Antibody Fv substitutions against bacterial L-dopachrome isomerase

Target sequence: MPFIDSKITVKMSEEKKEAIKTELGQAVSILSKPESFLMVGFDDEYCLYMGGSKLEKGAFVAVSLFGNASSEACEKMTAEICRIYEQQLGIPQDKVYVSYTGVRDWGWNGRNL

Starting Fv, numbered sequentially along each chain: VH: DVQLQESGPSLVKPSQTLSLTCSVTGDSVKIVNLSWIRKFPGNRLEYMGYVTYRGITDYNPSLKSRISITRDTSKNQYYLDLNSVTTEDTATYYCANIWLDYWGQGTLVTVSA VL: DIVLTQSPATLSVTPGNSVSLSCRASQSVYIFLHWYQQKSHESPRLLIKYAEERESGIPSRFRGRGRGTRFRLSINSVETEDFGMYFCQQSFERPFTFGGGTKLEIK

In silico complex, binder last:
């Protein structure tokens, strides 16, 4: 039950959203999570400041997981997320934050897991 | 559809390296997330590890010092190496995708002096 | 590692009757429990994923139920093609693990 929520400064075409969604779907295996339950959200043209300066190209990526993933898996996932956004949108990797939240209570299909 | 086929020697001597190949074929097949599983005599199954589409590996801790999973994406081939085998490594070896939705046919490997 | 204990080890049934197979986890795996069938000389075949969801192409006589630590696979009106081994598998925590299996055989 993963959710990847990306806040991204640059405008994304529908073609780019589809491409990045596909790569993120493959990448969740790094966290030992199946793509079939993955939600991916994009909030493009988002206003971000870092260190007091407006980011021309930047992203904040929040990964919510039911349960946990190891710190080692999260580190590998961060590298992959940063690679995807650099290659697809030209976002420098030092302008990408990735955070991981393990969630104890997760609702789906009218019930909690 | 994706098809998986294991190949390699059926007999390996103790202390040697067991080496197997998984060949991936089918329409629209590119790079997959691939796992290795083995079934011991007596019907015990063990998930050995996997390699992601980006080449990131994860191994069962019981095998971590002995196992290597690699790939050649240009050939759509994935490899299992298990070092320093003993008779206890006698099993039928399967490749499958990481989530075990589809499996190869399996290949029996006997470790015997 | 999460241990999955399947019972009974062997289940004998006359075709047309219904059966229920049990899988118990040593700790909660929530809904991340899957069921496989393996017939003689074949690879495992996914039947039920995430405790209760039938895989595409699986007959409706197969039904999974459970969550947490206790799971059941029911087969209503067993057919001759259903005989073989049945395994549960958890994907909640690495390493992923399997149950010891239940052999379904003709009575």
């Amino acid at each position: 039950m993963p959710f990847i929520d990306s806040k991204i400064t640059v405008k994304m075409s529908e073609e780019k959203k589809e491409a990045i969604k596909t790569e993120l779907g493959q990448a969740v295996s790094i966290l030992s999570k199946p793509e079939s339950f993955l939600m991916v959200g994009f909030d493009d043209e988002y206003c971000l400041y870092m260190g007091g300066s407006k980011l021309e190209k930047g992203a904040f990526v929040a990964v919510s997981l039911f349960g946990n993933a190891s710190s080692e898996a999260c580190e590998k996932m961060t590298a992959e997320i940063c690679r995807i956004y650099e290659q697809q949108l030209g976002i420098p990797q030092d302008k990408v934050y990735v955070s991981y939240t393990g969630v104890r209570d997760w609702g789906w299909n009218g019930r909690n897991l | 559809d994706v098809q998986l086929q294991e190949s390699g020697p059926s007999l390996v001597k103790p202390s040697q390296t067991l080496s197997l190949t998984c060949s991936v074929t089918g329409d629209s097949v590119k790079i997959v997330n691939l796992s290795w599983i083995r079934k011991f005599p007596g019907n015990r199954l063990e998930y050995m590890g996997y390699v992601t589409y980006r080449g990131i590996t994860d191994y069962n801790p019981s095998l971590k010092s002995r196992i290597s999973i690699t790939r050649d994406t240009s050939k759509n081939q994935y490899y299992l190496d298990l070092n320093s085998v003993t008779t206890e490594d006698t099993a039928t070896y399967y490749c499958a995708n990481i989530w075990l939705d589809y499996w190869g046919q399996g290949t029996l490997v006997t470790v015997s002096a | 590692d999460i241990v999955l204990t399947q019972s009974p080890a062997t289940l004998s049934v006359t075709p047309g009757n219904s059966v229920s197979l049990s899988c118990r986890a040593s700790q909660s795996v929530y809904i991340f429990l899957h069921w496989y069938q393996q017939k003689s000389h074949e690879s495992p075949r996914l039947l039920i994923k995430y405790a209760e969801e039938r895989e595409s192409g699986i007959p409706s006589r197969f039904r999974g139920r459970g969550r947490g630590t206790r799971f059941r696979l029911s087969i209503n009106s067993v057919e001759t093609e259903d005989f073989g081994m049945y395994f549960c598998q958890q994907s909640f925590e690495r390493p992923f693990t399997f149950g010891g299996g239940t052999k379904l055989e003709i009575k």

All structures and outcomes described here were predicted by computation, and none was measured in an experiment.

1. With heavy-chain Y50K + I56V, the modelled interface stayed about the same, and the starting design remained the template. In CDR-H2, Tyr50 had only grazed target Ser29, Ile30 and Ser32, whereas lysine hydrogen-bonded to Ser32 and the Ser29 backbone. Val56 lay against target Ile30 and Lys76, as isoleucine had. Heavy-chain Thr52 settled onto target Ser29 and Ile30, but light-chain Arg94 lost its hydrogen bond to target Ser32, so gains and losses may have cancelled.

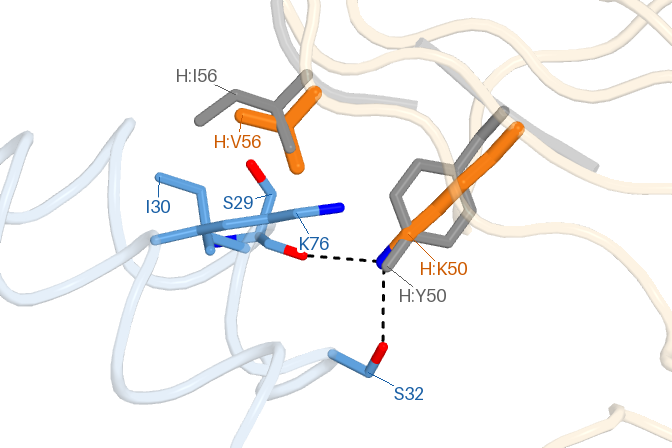
Heavy-chain Y50K + I56V with target Ser29, Ile30, Ser32 and Lys76, showing old side chains in gray, new ones in orange and target residues in blue. Here and below, any dashes link polar atoms that lie close in one sampled model; only those that persist from model to model count as bonds in the text.

2. Light-chain Y30V + Y50L made the modelled interaction much weaker. In the template, Tyr30 of CDR-L1 rested on target Phe66, and Tyr50 of CDR-L2 on target Pro34 and Phe37. The variant could not be placed reliably, leaving its contacts unknown. Smaller aliphatic side chains probably covered these target rings less well, although the two substitutions were not tested separately.

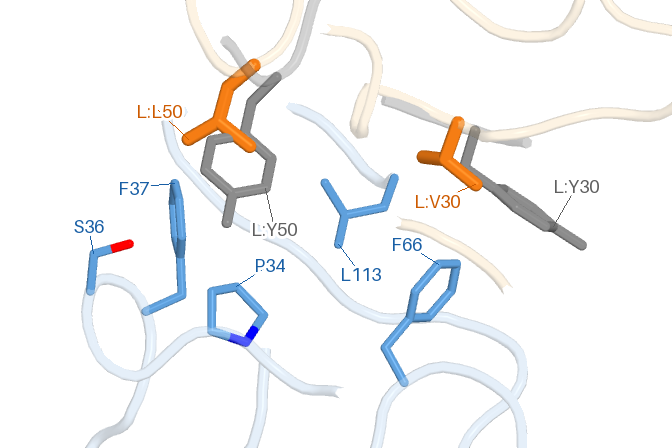
Light-chain Y30V + Y50L with target Pro34, Ser36, Phe37, Phe66 and Leu113.

3. After heavy-chain I98L + light-chain F92E, the modelled interface deteriorated. Ile98 in CDR-H3 had scarcely reached target Ser29, and Phe92 in CDR-L3 had no consistent partner. No dependable binding geometry emerged for the variant, and the sparse original contacts did not explain the loss.

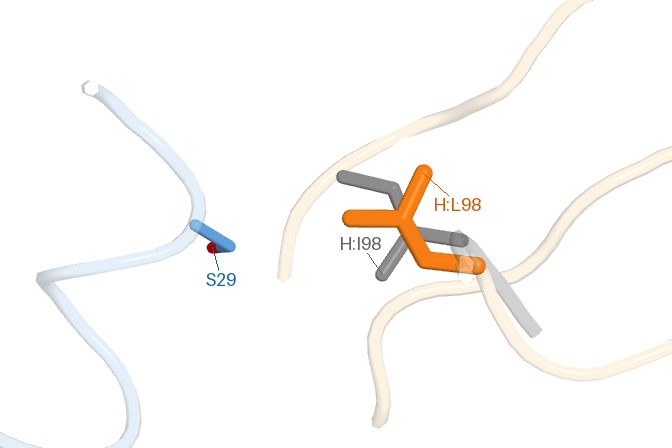
Heavy-chain I98L beside target Ser29.

4. Light-chain I31M on its own gave a weaker modelled interaction. Ile31 in CDR-L1 had made a hydrophobic contact with target Leu113, but the new complex was too uncertain to show where methionine lay. Exchanging a branched side chain for a longer, more flexible one may have loosened the fit in this template.

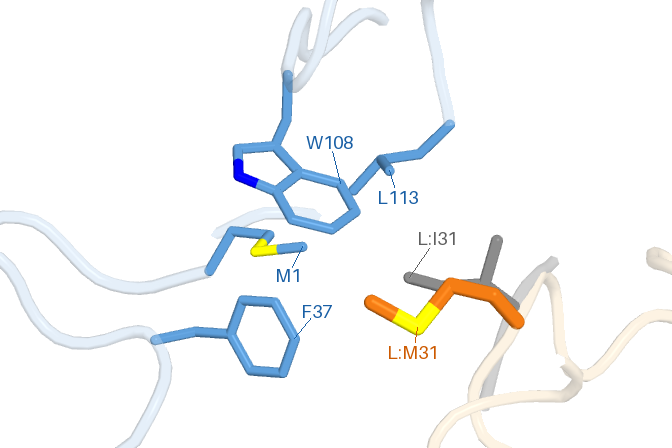
Light-chain I31M among target Met1, Phe37, Trp108 and Leu113.

5. Heavy-chain Y50V caused the modelled interface to deteriorate. Tyrosine had only brushed target Ser29, Ile30 and Ser32, yet with valine the Fv had no well-defined position on the target. Since lysine had been tolerated here in variant 1, the site may have needed a side chain with more reach than valine, though not necessarily a ring.

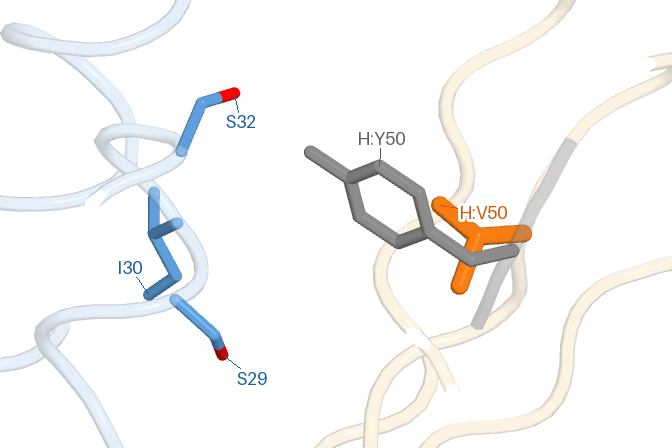
Heavy-chain Y50V near target Ser29, Ile30 and Ser32.

6. With light-chain F32Y + R94Y, the modelled interaction got weaker. Phe32 in CDR-L1 had leaned on target Phe66, while Arg94 in CDR-L3 had touched and hydrogen-bonded to target Ser32. The new contacts could not be assigned with confidence. An added hydroxyl at a nonpolar contact, a rigid ring in place of a flexible hydrogen-bond donor, or both could have been responsible.

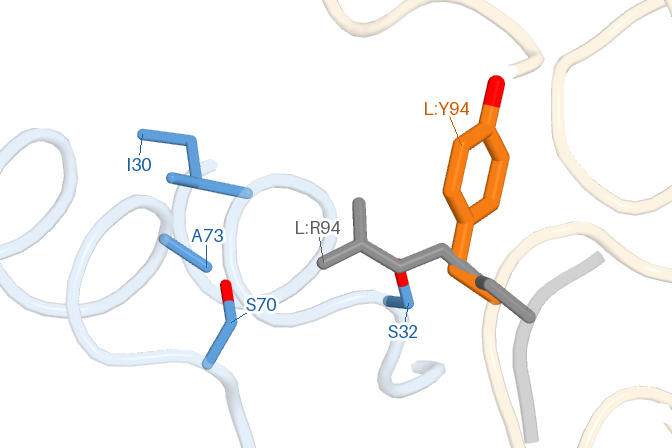
Light-chain R94Y with target Ile30, Ser32, Ser70 and Ala73.

7. Light-chain Y50A weakened the modelled interaction. It removed the ring that had covered target Pro34 and Phe37, and the resulting complex was poorly defined. Aromatic faces pair well with both proline and phenylalanine, so this result, in line with variant 2, suggested that the tyrosine supplied useful surface that a methyl group could not replace.

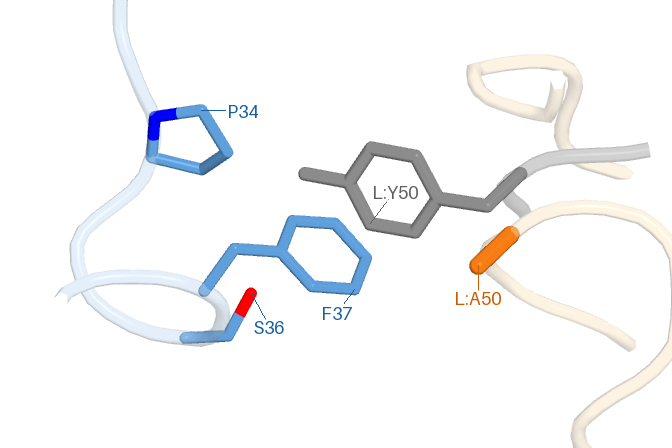
Light-chain Y50A opposite target Pro34, Ser36 and Phe37.

8. Heavy-chain I31V + light-chain Y30F left the modelled interface essentially unchanged, so the starting design was still the template. In CDR-H1, valine skimmed target Gln26 just as isoleucine had. Light-chain Phe30 kept the contact with target Phe66 and also reached Leu113, which suggested that the ring mattered more here than the hydroxyl.

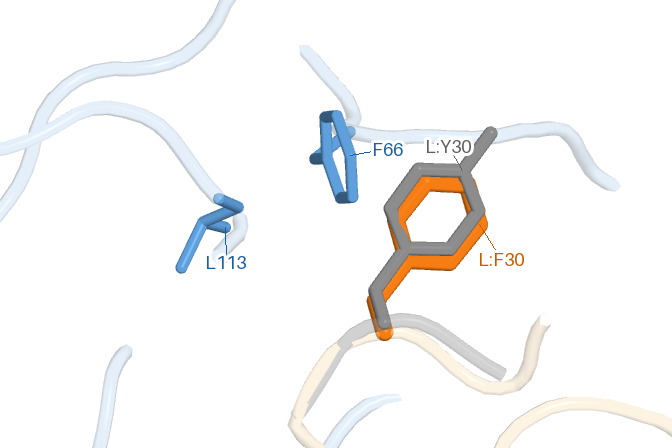
Light-chain Y30F beside target Phe66 and Leu113.

9. With heavy-chain W99F, the modelled interface improved, and this variant became the template. Trp99 in CDR-H3 had lain across target Ser29, Ser32, Lys33 and Pro34, and phenylalanine retained all but Ser29. The gain belonged to this single substitution, although no new contact accounted for it. The smaller ring may simply have sat more comfortably against the target loop.

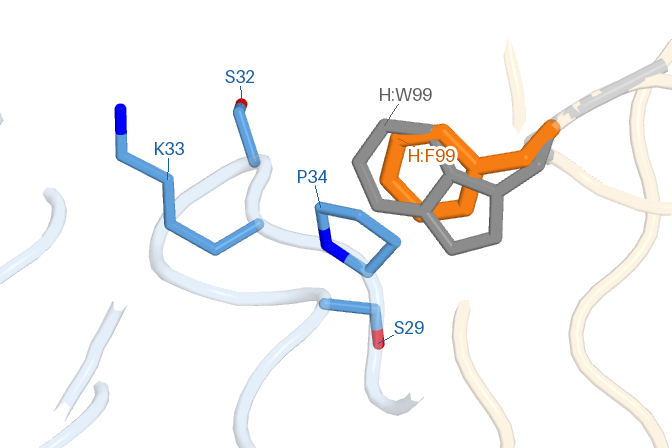
Heavy-chain W99F with target Ser29, Ser32, Lys33 and Pro34.

10. Heavy-chain N33D + light-chain Y30W made the modelled interaction weaker than that of the new template. In CDR-H1, Asn33 had lightly touched target Gln26 and Ser29, while aspartate grazed only Ser29. Light-chain Trp30 met target Leu113 instead of Phe66, and light-chain Phe32 lost Phe66 as well. The bulky indole may have disrupted this aromatic cluster, though a cost from the new negative charge could not be excluded.

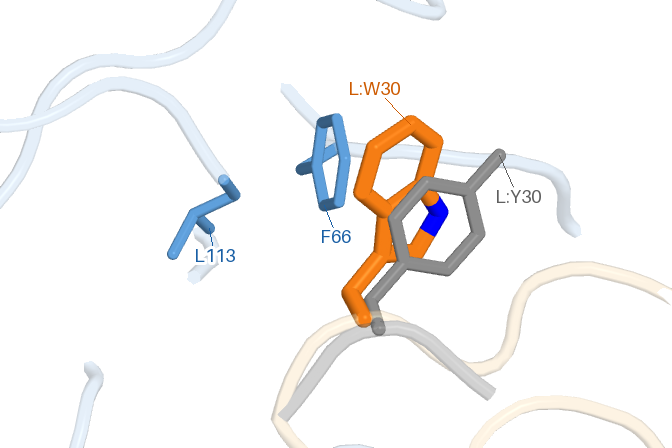
Light-chain Y30W beside target Phe66 and Leu113.

11. Heavy-chain I31K + light-chain R94Q strengthened the modelled interaction, and both substitutions entered the template. Lys31 rested against target Gln26, which isoleucine had hardly reached, whereas Gln94 gave up arginine's hydrogen bond and only skimmed target Ser32. Heavy-chain Tyr53 gained a hydrogen bond to target Gln26 but lost one to Glu80, along with its contact with Ala27. The longer lysine may have suited the polar helix surface, but neither substitution could be credited alone.

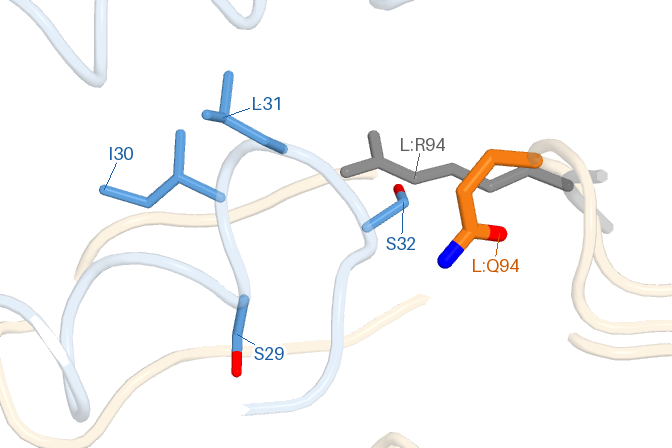
Light-chain R94Q near target Ser29, Ile30, Leu31 and Ser32.

12. After heavy-chain Y50F + light-chain I31M, the modelled interface improved greatly, and the pair was carried into the template. Heavy-chain Tyr50 had by then formed a hydrogen bond to the target Ser29 backbone; phenylalanine lost it and only brushed Ser29, Ile30 and Ser32. Light-chain Met31 kept isoleucine's contacts with target Trp108 and Leu113 and added Met1 and Phe37, apparently filling a hydrophobic patch more completely. Heavy-chain Asn33 gained a hydrogen bond to target Ser29, and light-chain Gln94 settled against target Ser32 and hydrogen-bonded to it. Because I31M alone had been unfavorable in variant 4, any benefit from methionine probably depended on Y50F or on the substitutions adopted in between.

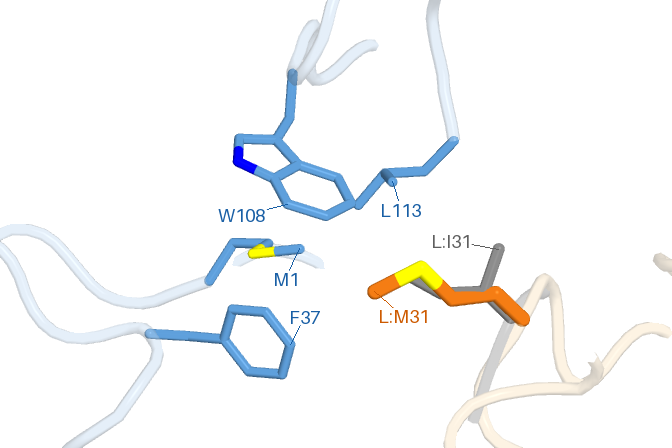
Light-chain I31M among target Met1, Phe37, Trp108 and Leu113.

13. With light-chain Y30R + F92P, the modelled interaction became far weaker. Arg30 preserved tyrosine's contacts with target Phe66 and Leu113 and hydrogen-bonded to the Leu113 backbone. Light-chain Arg67 also gained a contact and a backbone hydrogen bond with that leucine. However, Phe92 had covered target Phe66 and Gly67 in this template, and proline merely grazed Lys33. Losing that ring, or constraining the CDR-L3 backbone, may have outweighed the added bonds, although arginine could also have contributed to the decline.

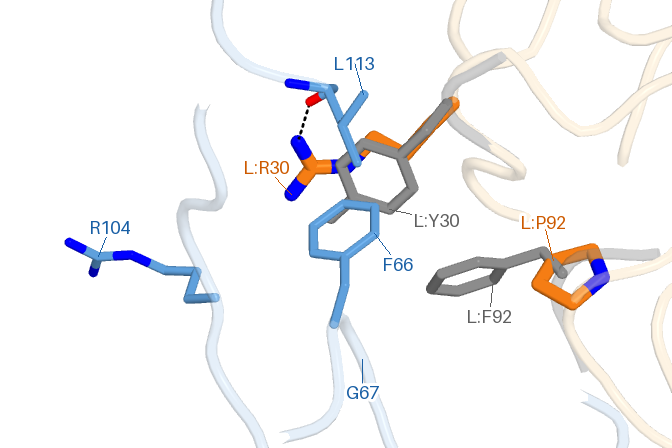
Light-chain Y30R + F92P with target Phe66, Gly67, Arg104 and Leu113.

14. Heavy-chain I56V made no appreciable difference to the modelled interface and was not retained. Valine again preserved the contacts with target Ile30 and Lys76, while heavy-chain Phe50 came to rest on target Ile30. As in variant 1, the extra carbon of isoleucine seemed dispensable.

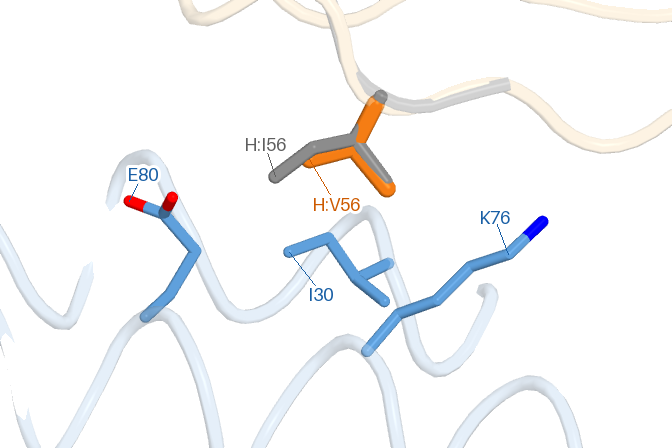
Heavy-chain I56V with target Ile30, Lys76 and Glu80.

15. Under heavy-chain V29I, the modelled interaction held about steady, and the template was kept. Neither valine nor isoleucine at this CDR-H1 position made lasting contact with the target, which probably explained why the conservative exchange mattered so little.

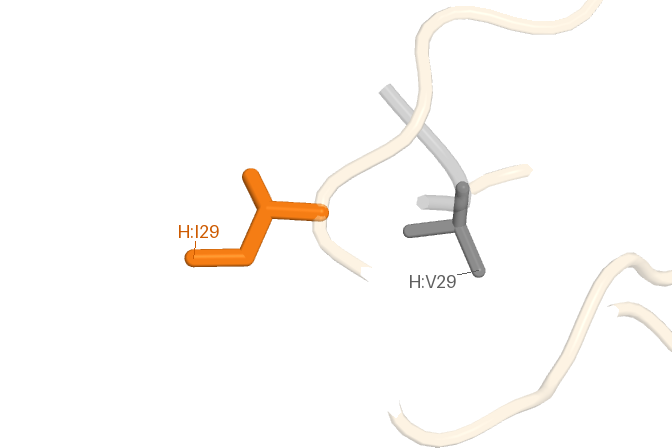
Heavy-chain V29I, with the old binder overlaid on the new pose and no target residue near enough to be drawn.

The best design overall was variant 12, whose modelled interaction was far stronger than that of the starting Fv and whose interface was predicted with confidence. It carried heavy-chain I31K + Y50F + W99F and light-chain I31M + R94Q.

Final sequence: VH: DVQLQESGPSLVKPSQTLSLTCSVTGDSVKKVNLSWIRKFPGNRLEYMGFVTYRGITDYNPSLKSRISITRDTSKNQYYLDLNSVTTEDTATYYCANIFLDYWGQGTLVTVSA VL: DIVLTQSPATLSVTPGNSVSLSCRASQSVYMFLHWYQQKSHESPRLLIKYAEERESGIPSRFRGRGRGTRFRLSINSVETEDFGMYFCQQSFEQPFTFGGGTKLEIK

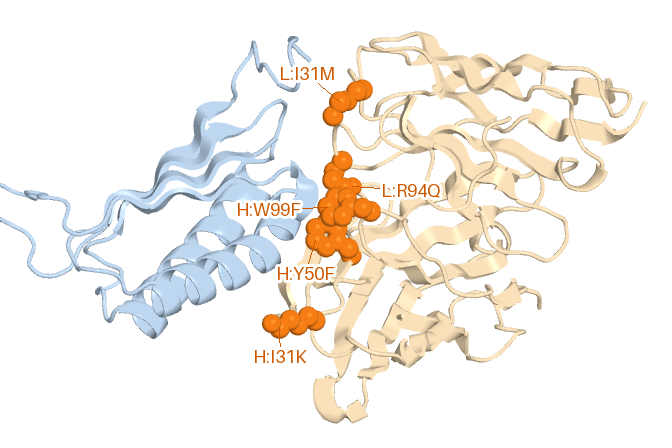
The whole final complex, with the target in pale blue, the binder in pale orange and the side chains that differ from the start as orange spheres.

Against this target, the predictions favored aromatic and other hydrophobic light-chain residues over the nonpolar parts of the target loops. Light-chain Tyr30, Phe32 and Phe92 gathered around target Phe66, with phenylalanine also tolerated at position 30, and light-chain Tyr50 covered target Phe37. Light-chain Met31 reached target Met1, Phe37, Trp108 and Leu113, but was favored only in the later template, together with heavy-chain Phe50.

Along the target stretch from Gln26 to Pro34, the predictions preferred phenylalanine to tryptophan at heavy-chain position 99. The best design also offered polar partners there: heavy-chain Lys31 for target Gln26, heavy-chain Asn33 for target Ser29, and light-chain Gln94 for target Ser32. Either isoleucine or valine served at heavy-chain position 56 against target Ile30 and Lys76. Heavy-chain Arg54 and Lys64 formed salt bridges with target Glu80 and Glu72, respectively, although neither was varied.

The predictions disfavored shrinking light-chain Tyr50 to alanine or heavy-chain Tyr50 to valine. On the less direct evidence of paired substitutions, they also argued against valine, tryptophan or arginine at light-chain position 30, glutamate or proline at light-chain position 92, and tyrosine at light-chain positions 32 and 94 together. Keeping the rings around target Phe66 appeared to count for more than adding hydrogen bonds nearby.